# Minibinder design against a DM13 domain-containing protein from Hyphomicrobiales

Target sequence: MDEEIVGRGSFVGASGHTMSGGFMIRQGSKEALLEVSSNFFFDGAPAPWWAFGRKDEFDRDTLFAKLEHETGAQRATIPASIRIADFDTVILWCRAADVLLGTGAIERV

Starting binder: RISLKAVIKKNKDPKELVKAALEYLKGDKELQEKFERWFKELYEGAGLSPKKAIEITIEEFKKKHGYNFFDQ

Predicted structure:
Amino acid sequence: MDEEIVGRGSFVGASGHTMSGGFMIRQGSKEALLEVSSNFFFDGAPAPWWAFGRKDEFDRDTLFAKLEHETGAQRATIPASIRIADFDTVILWCRAADVLLGTGAIERV
Amino acid sequence: RISLKAVIKKNKDPKELVKAALEYLKGDKELQEKFERWFKELYEGAGLSPKKAIEITIEEFKKKHGYNFFDQ
């Protein structure tokens, strides 16, 4: 219950994909949560995974969870090994094609 | 009918590989279009070989839709 919201933003698609909707990042004592809001939409790709980056620079070491649903509210646990403060962007990455699917600039709160 | 595994093993033509896979999705245009988009992203976008692209598309399609069409 005492988790702190540390960031928020909205997604945009990349590489010809459509991706939209909002997200929040909640930091717990160790792990954090990427909370994708109910207005989320993604047009699909093989093996989409969540990660972090800086602007357009995806950081492969930050791949942490696969996308579970193409639409709607969902959550993904961000492991404690990822220092969210080091990044300014949430990344959706296609592990099958090694291509950027979408980004969400993190607005610090 | 020749199994999809046999077609993939013998054929390097991306159009023929996709055509063979789509036979298992006939009657569902939305799934066929999605399959084609995913294959194209791997083959044209990522530059994978036709065999690798079709194999990965099939595997990811099964994971997403639970569709067991390639085991028949």

All structures and outcomes here are computed predictions, and none has been tested experimentally.

## Glutamate in place of Lys63, phenylalanine in place of Lys64

Both mutations lie in the binder's helix 4. Lys63 has no steady target contact, while Lys64 lies against the target's Glu70 and forms a salt bridge with it. The variant is computed to be strongly favorable and becomes the working design.

Glu63 forms a salt bridge with the target's Lys66, and Phe64 nestles against Pro48, Leu67, His69 and Glu70. The binder's Trp38 and Glu60 gain hydrogen bonds to the target backbone at Gly44 and Ala47. Burying an aromatic ring and pairing opposite charges could both help.

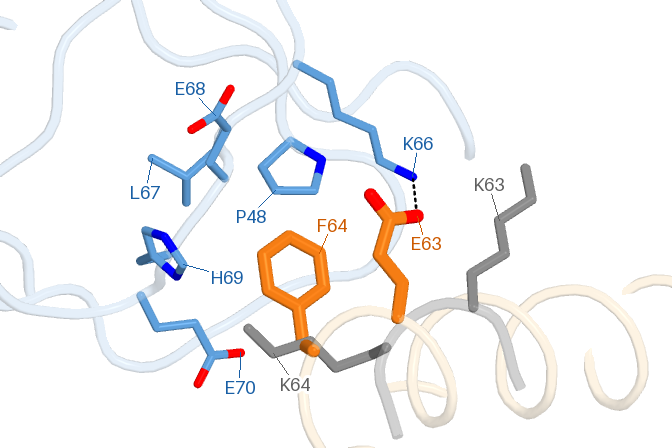
Phe64 and Glu63 near the target's Pro48 and Lys66 to Glu70, with old side chains gray, new ones orange and target residues blue. Throughout, dashed lines are the polar contacts of just the one model drawn; some don't hold up in repeat predictions, and the text doesn't count them.

## Methionine in place of Leu42, glutamine in place of Phe64

Leu42, in helix 3, rests on the target's Pro46, Ala96 and Ala97, and Phe64 covers the patch around Pro48 and Leu67. This pair is computed to be strongly unfavorable.

Met42 keeps the leucine's partners, but Gln64 trades all the ring's packing for a hydrogen bond to the target's Ala45 backbone. The lost nonpolar contact is the likelier cause.

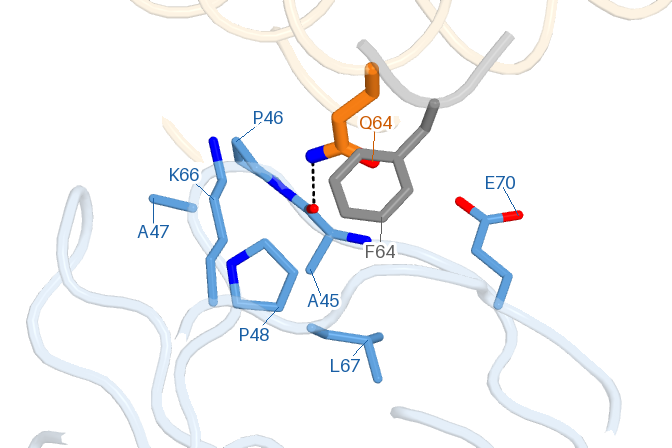
Glutamine in place of Phe64, with the target's Ala45, Pro48, Leu67 and Glu70.

## Glutamine in place of Glu60, tyrosine in place of Phe64

Glu60, in helix 4, touches the target's Pro46 and Ala47, hydrogen-bonds to the Ala47 backbone and pairs with Lys66. Phe64 sits against Pro48, Leu67, His69 and Glu70. The computed effect is about neutral, so the working design stays.

Gln60 loses only the salt bridge. Tyr64 keeps most of the ring's packing and adds a hydrogen bond to the target's Leu67 backbone. Preserving side-chain shape seems sufficient here, though a loss and a gain may cancel.

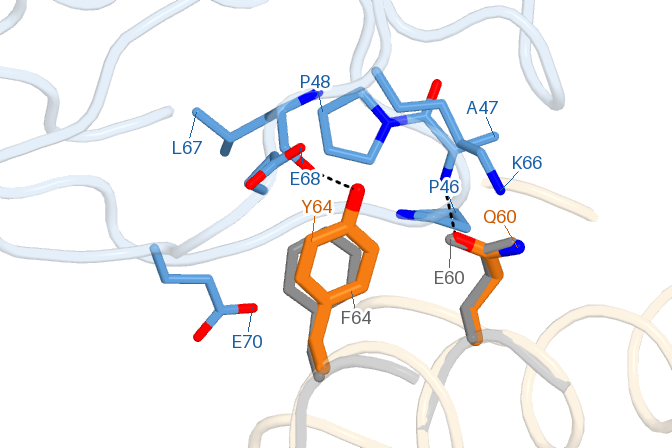
Tyr64 and Gln60 beside the target's Pro46, Ala47, Pro48, Lys66 and Leu67.

## Glutamine in place of Glu41, methionine in place of Leu42

In helix 3, Glu41 hydrogen-bonds to the target's His17, and Leu42 contacts Pro46, Ala96 and Ala97. The outcome is computed to be highly unfavorable.

No reliable binding pose emerges, so contacts cannot explain it. Both variants with Met42 fare poorly, which suggests that flexible methionine may be a poor substitute for leucine.

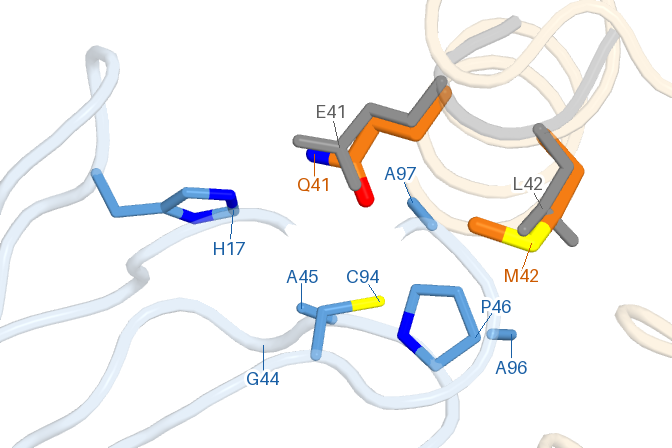
Met42 and Gln41 with the target's His17, Pro46, Ala96 and Ala97.

## Histidine in place of Lys34, tyrosine in place of His65

Lys34, in helix 3, forms a salt bridge with the target's Glu70, which His65 in helix 4 only grazes. Together the mutations are computed to be unfavorable.

His34 offers Glu70 a hydrogen bond instead, and Tyr65 remains peripheral. Phe64 shifts from the target's Pro48 toward Glu68, and Trp38 and Glu60 lose their hydrogen bonds to the target backbone. Weaker charge pairing and altered seating may both contribute.

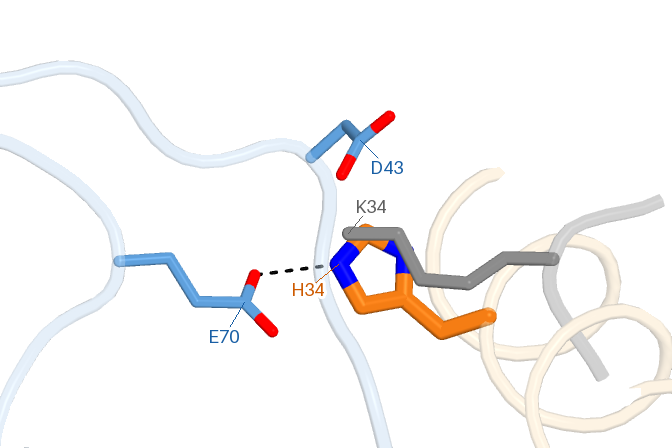
Histidine in place of Lys34, near the target's Asp43 and Glu70.

## Leucine in place of Lys34, glutamate in place of Arg37

Lys34 pairs with the target's Glu70, and Arg37, a helical turn away, hydrogen-bonds to the backbone of its Asp43. The change is computed to be very unfavorable.

Leu34 just brushes Asp43, and Glu37 has no lasting contact. Removing two positive charges and adding a negative one probably suits this acidic part of the target badly.

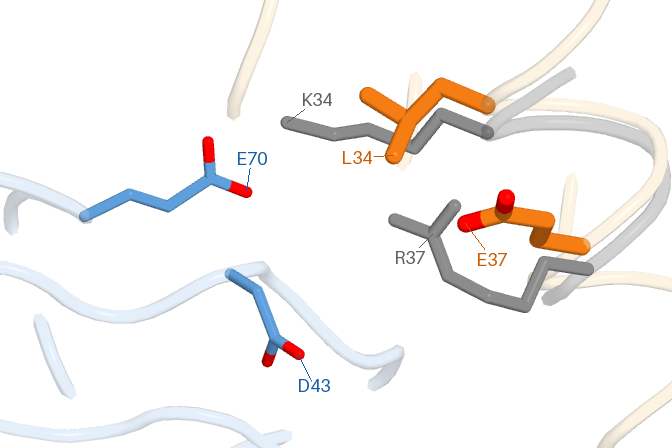
Leu34 and Glu37 with the target's Asp43 and Glu70.

## Arginine in place of Tyr24, glycine in place of Ala46

The binder's Tyr24, in helix 2, has no steady target contact, while its Ala46, in helix 3, rests on the target's Ala97. This variant is computed to be favorable, and both mutations are carried forward.

Arg24 also makes no steady contact, and Gly46 scarcely reaches Ala97. Ile56 now meets the target's Ala96 and Glu41 lies against His17, although Trp38 loses its hydrogen bond to Gly44. Removing a methyl group may let the helices settle closer to the target, but neither mutation is tested alone.

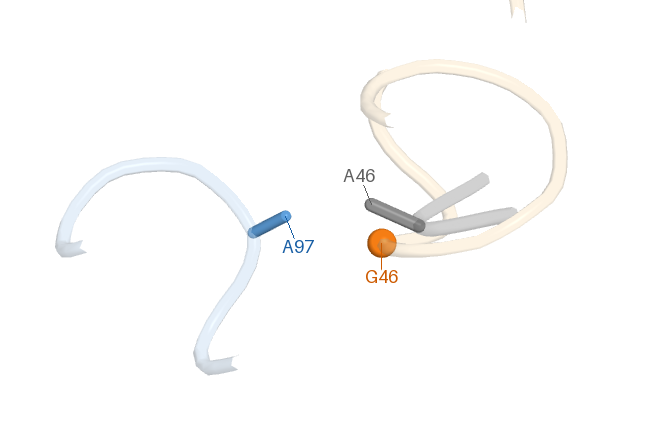
Glycine in place of Ala46, beside the target's Ala97.

## Glutamate in place of Ile2, tyrosine in place of Phe70

These binder residues sit in loops near opposite ends of the chain, and neither steadily touches the target. The pair is computed to be favorable and joins the working design.

The new residues also lack steady contacts, though Leu42 regains contact with the target's Ala97. The interface does little to explain the gain.

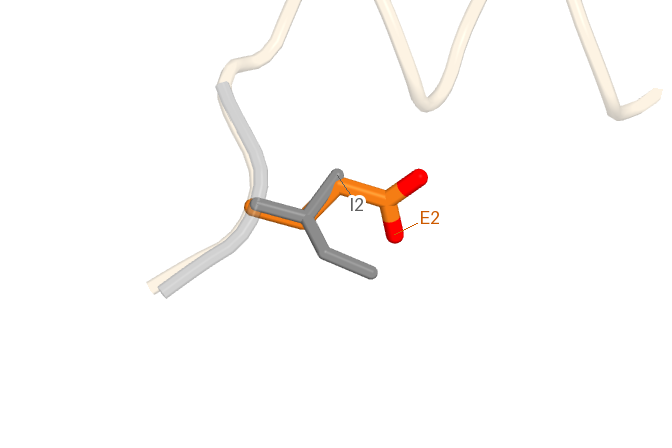
Glutamate in place of Ile2, with no target residue close enough to show.

## Leucine in place of Glu41, tyrosine in place of Glu63

Glu41 lies against the target's His17 and hydrogen-bonds to it, while Glu63 makes the salt bridge with Lys66. Replacing them is computed to be favorable, giving a new working design.

Leu41 settles on the target's Pro46 and Val99. Tyr63 lies along Lys66 and Glu68 and hydrogen-bonds to the Leu67 backbone. Phe64 picks up His69 again, while Leu42 lets go of Ala97. Broader nonpolar packing plausibly outweighs the lost polar pairings, with either mutation or both responsible.

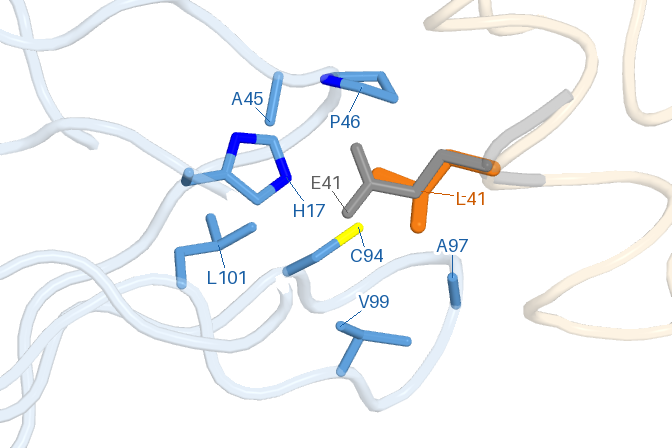
Leucine in place of Glu41, among the target's His17, Pro46, Val99 and Leu101.

## Methionine in place of Trp38, aspartate in place of Leu42

Trp38, in helix 3, covers the target's loop from Gly44 to Pro46, and Leu42 touches Pro46 and Ala96. The result is computed to be strongly unfavorable.

The binder adopts a different pose, with Met38 against the target's Lys66 and Asp42 bonding to Lys66 and the Ala47 backbone. Losing a large ring and putting a charge at a nonpolar site probably undermines the original fit.

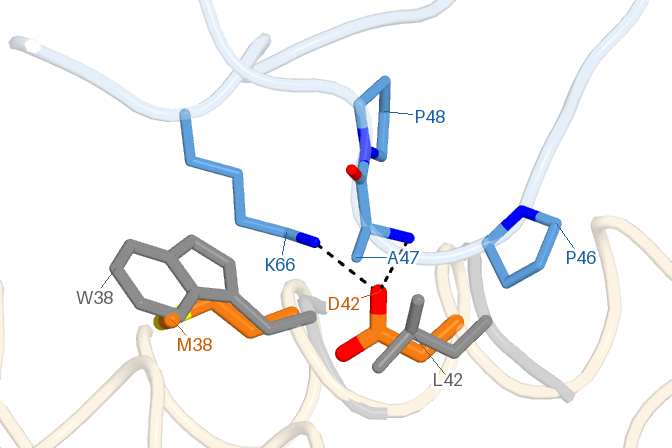
Asp42 and Met38 near the target's Pro46, Ala47 and Lys66, with the old binder laid onto the new pose.

## Tyrosine in place of Leu42, lysine in place of His65

Leu42 sits against the target's Pro46 and Ala96, while His65 hardly reaches Glu70. These mutations are computed to be highly unfavorable.

The binder's placement becomes uncertain. Tyrosine may be too bulky for the leucine's space, though Lys65 could also contribute.

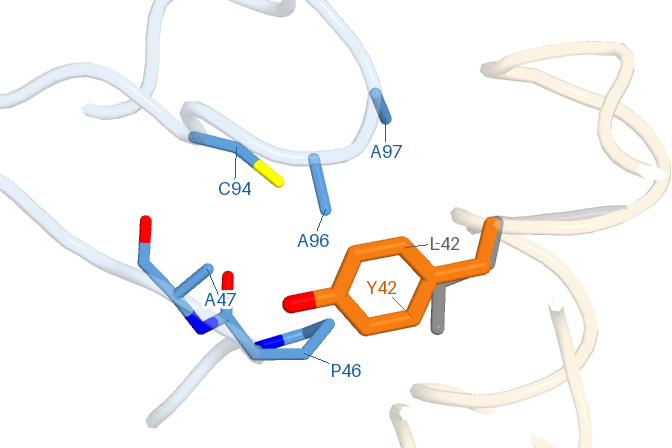
Tyrosine in place of Leu42, near the target's Pro46 and Ala96, with the variant laid onto the earlier pose.

## Leucine in place of Gly46, phenylalanine in place of Glu60

The binder's Gly46 skims the target's Ala97, and Glu60 engages Pro46, the Ala47 backbone and Lys66. This combination is computed to be very unfavorable.

No dependable pose is found. Phenylalanine cannot make the glutamate's polar bonds, and leucine may crowd Ala97.

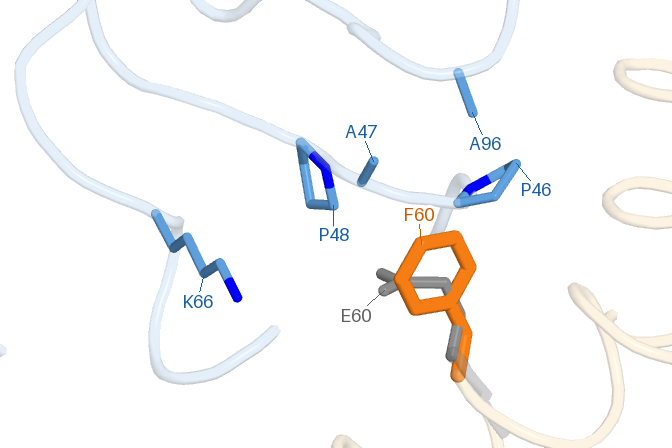
Phenylalanine in place of Glu60, with the target's Pro46, Ala47 and Lys66.

## Alanine in place of Leu41, leucine in place of Phe64

Leu41 contacts the target's Pro46 and Val99, and Phe64 contacts Pro48, Leu67, His69 and Glu70. Shrinking both is computed to be strongly unfavorable.

The complex has no well-defined pose. Both replacements are nonpolar, which suggests that size and shape matter too.

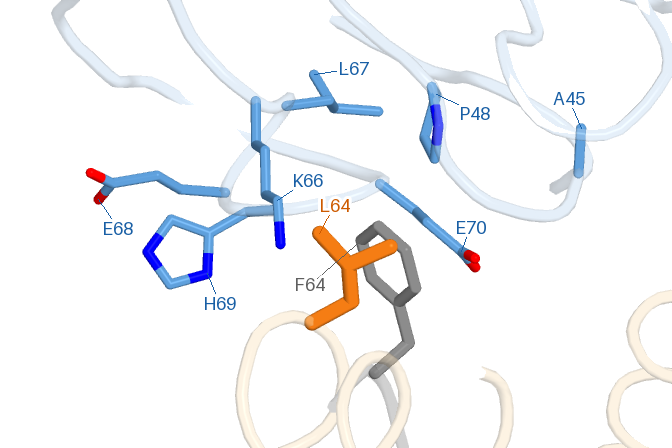
Leucine in place of Phe64, near the target's Pro48, Leu67, His69 and Glu70.

## Isoleucine in place of Leu42, histidine in place of Tyr63

Leu42 touches the target's Pro46 and Ala96, while Tyr63 spans Lys66 and Glu68 and bonds to the Leu67 backbone. The variant is computed to be highly unfavorable.

Ile42 misses Ala96, and His63 keeps the hydrogen bond but misses Glu68. Leu41 and Ile56 also lose the target's Val99 and Ala96, respectively. Different branching and a smaller ring appear to loosen the packing.

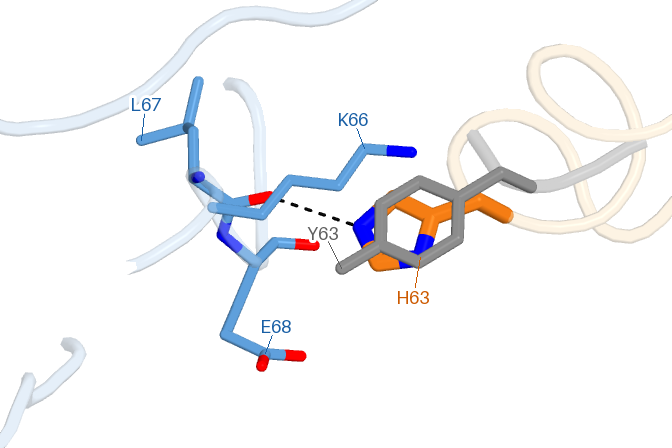
Histidine in place of Tyr63, beside the target's Lys66, Leu67 and Glu68.

## Lysine in place of Leu41, asparagine in place of Leu42

Both leucines rest on the target's Pro46, with Leu41 also reaching Val99 and Leu42 reaching Ala96. Exchanging them is computed to be very unfavorable.

The binder finds no reliable position, probably because two polar side chains are a poor match for this nonpolar surface.

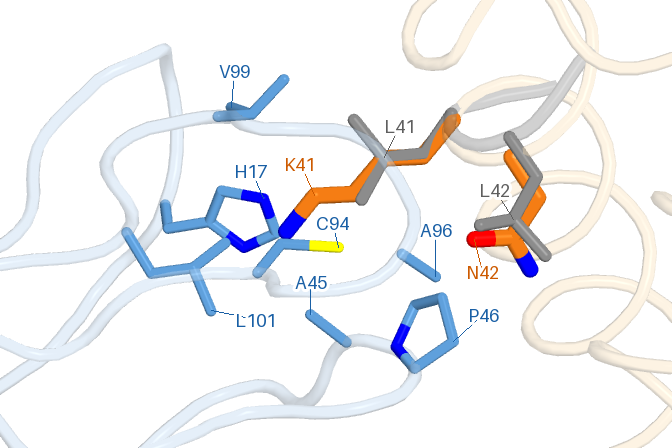
Lys41 and Asn42 near the target's Pro46, Ala96 and Val99, with the variant laid onto the earlier pose.

## Leucine in place of Glu60, glycine in place of Phe64

Glu60 bonds to the target's Ala47 backbone and Lys66, and Phe64 covers the Pro48 and Leu67 patch. The effect is computed to be strongly unfavorable.

The pose is unresolved. A likely reason is that helix 4 loses polar bonds and aromatic packing together, and glycine also tends to destabilize helices.

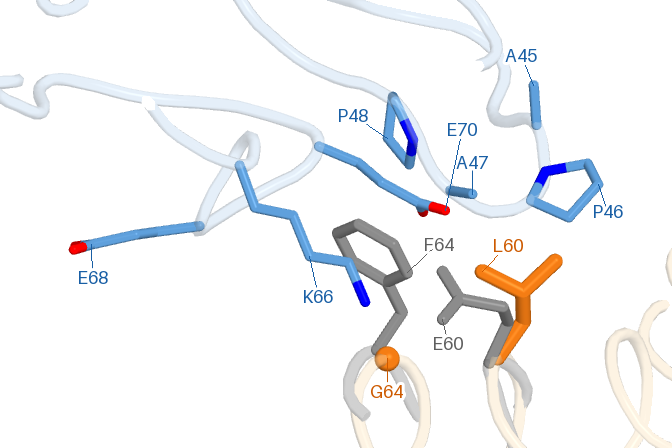
Gly64 and Leu60 near the target's Ala47, Pro48 and Lys66, with the variant laid onto the earlier pose.

## Histidine in place of Leu41, glutamine in place of Phe64

Leu41 lies on the target's Pro46 and Val99, and Phe64 on Pro48, Leu67, His69 and Glu70. This pair is computed to be highly unfavorable.

His41 keeps the leucine's partners, but Gln64 again only hydrogen-bonds to the target's Ala45 backbone, and Tyr63 loses Leu67 and Glu68. The missing ring at 64 is the main suspect, and it may help seat Tyr63.

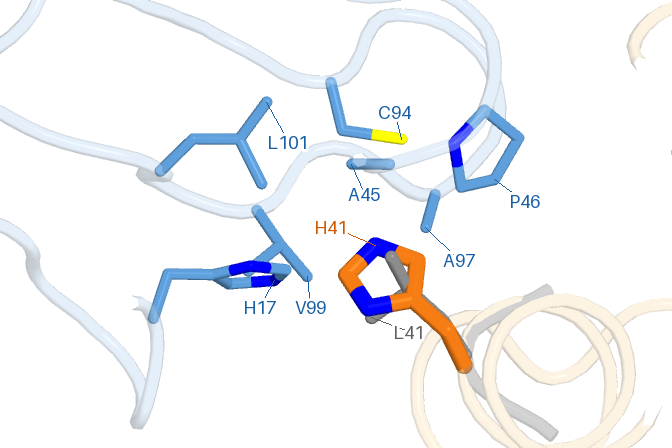
Histidine in place of Leu41, with the target's His17, Pro46 and Val99.

## Isoleucine in place of Leu42, valine in place of Glu60

Leu42 contacts the target's Pro46 and Ala96, and Glu60 contacts Pro46, Ala47 and Lys66. The outcome is computed to be very unfavorable.

No trustworthy pose results. Valine cannot make the glutamate's bonds, and both replacements branch near the backbone, which suits helices less well.

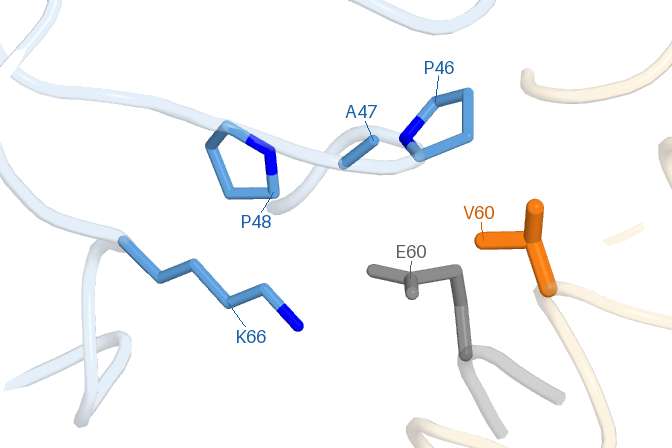
Valine in place of Glu60, near the target's Pro46, Ala47 and Lys66.

## The best design and what the target wants

Best design: RESLKAVIKKNKDPKELVKAALERLKGDKELQEKFERWFKLLYEGGGLSPKKAIEITIEEFKYFHGYNFYDQ

It carries Glu2, Arg24, Leu41, Gly46, Tyr63, Phe64 and Tyr70. It is computed to be far more favorable than the starting binder, with a confidently predicted interface.

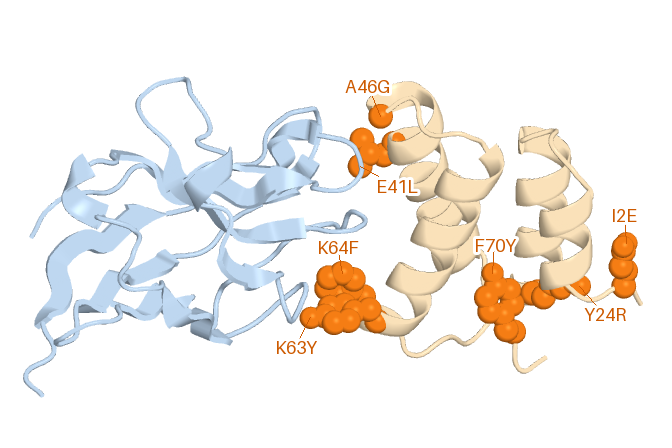
The final complex, with the target pale blue, the binder pale orange and side chains that differ from the start as orange spheres.

The predictions favor nonpolar cover around the target's Pro46, supplied by the binder's Trp38, Leu41 and Leu42. Leu41 extends it to the target's Val99, and Leu42 and Ile56 to Ala96. Every variant replacing Leu42 fares much worse, although each carries a second mutation.

On binder helix 4, they favor phenylalanine or tyrosine at 64 against the target's Pro48 and Leu67, and tyrosine at 63 along Lys66 to Glu68. Position 60 suits glutamate or glutamine, which can hydrogen-bond to the target's Ala47 backbone. In helix 3, lysine at 34 complements the target's Glu70.

The predictions argue against losing the ring at binder position 64, placing a nonpolar residue at 60, stripping positive charge from 34 and 37, and possibly adding bulk at 46.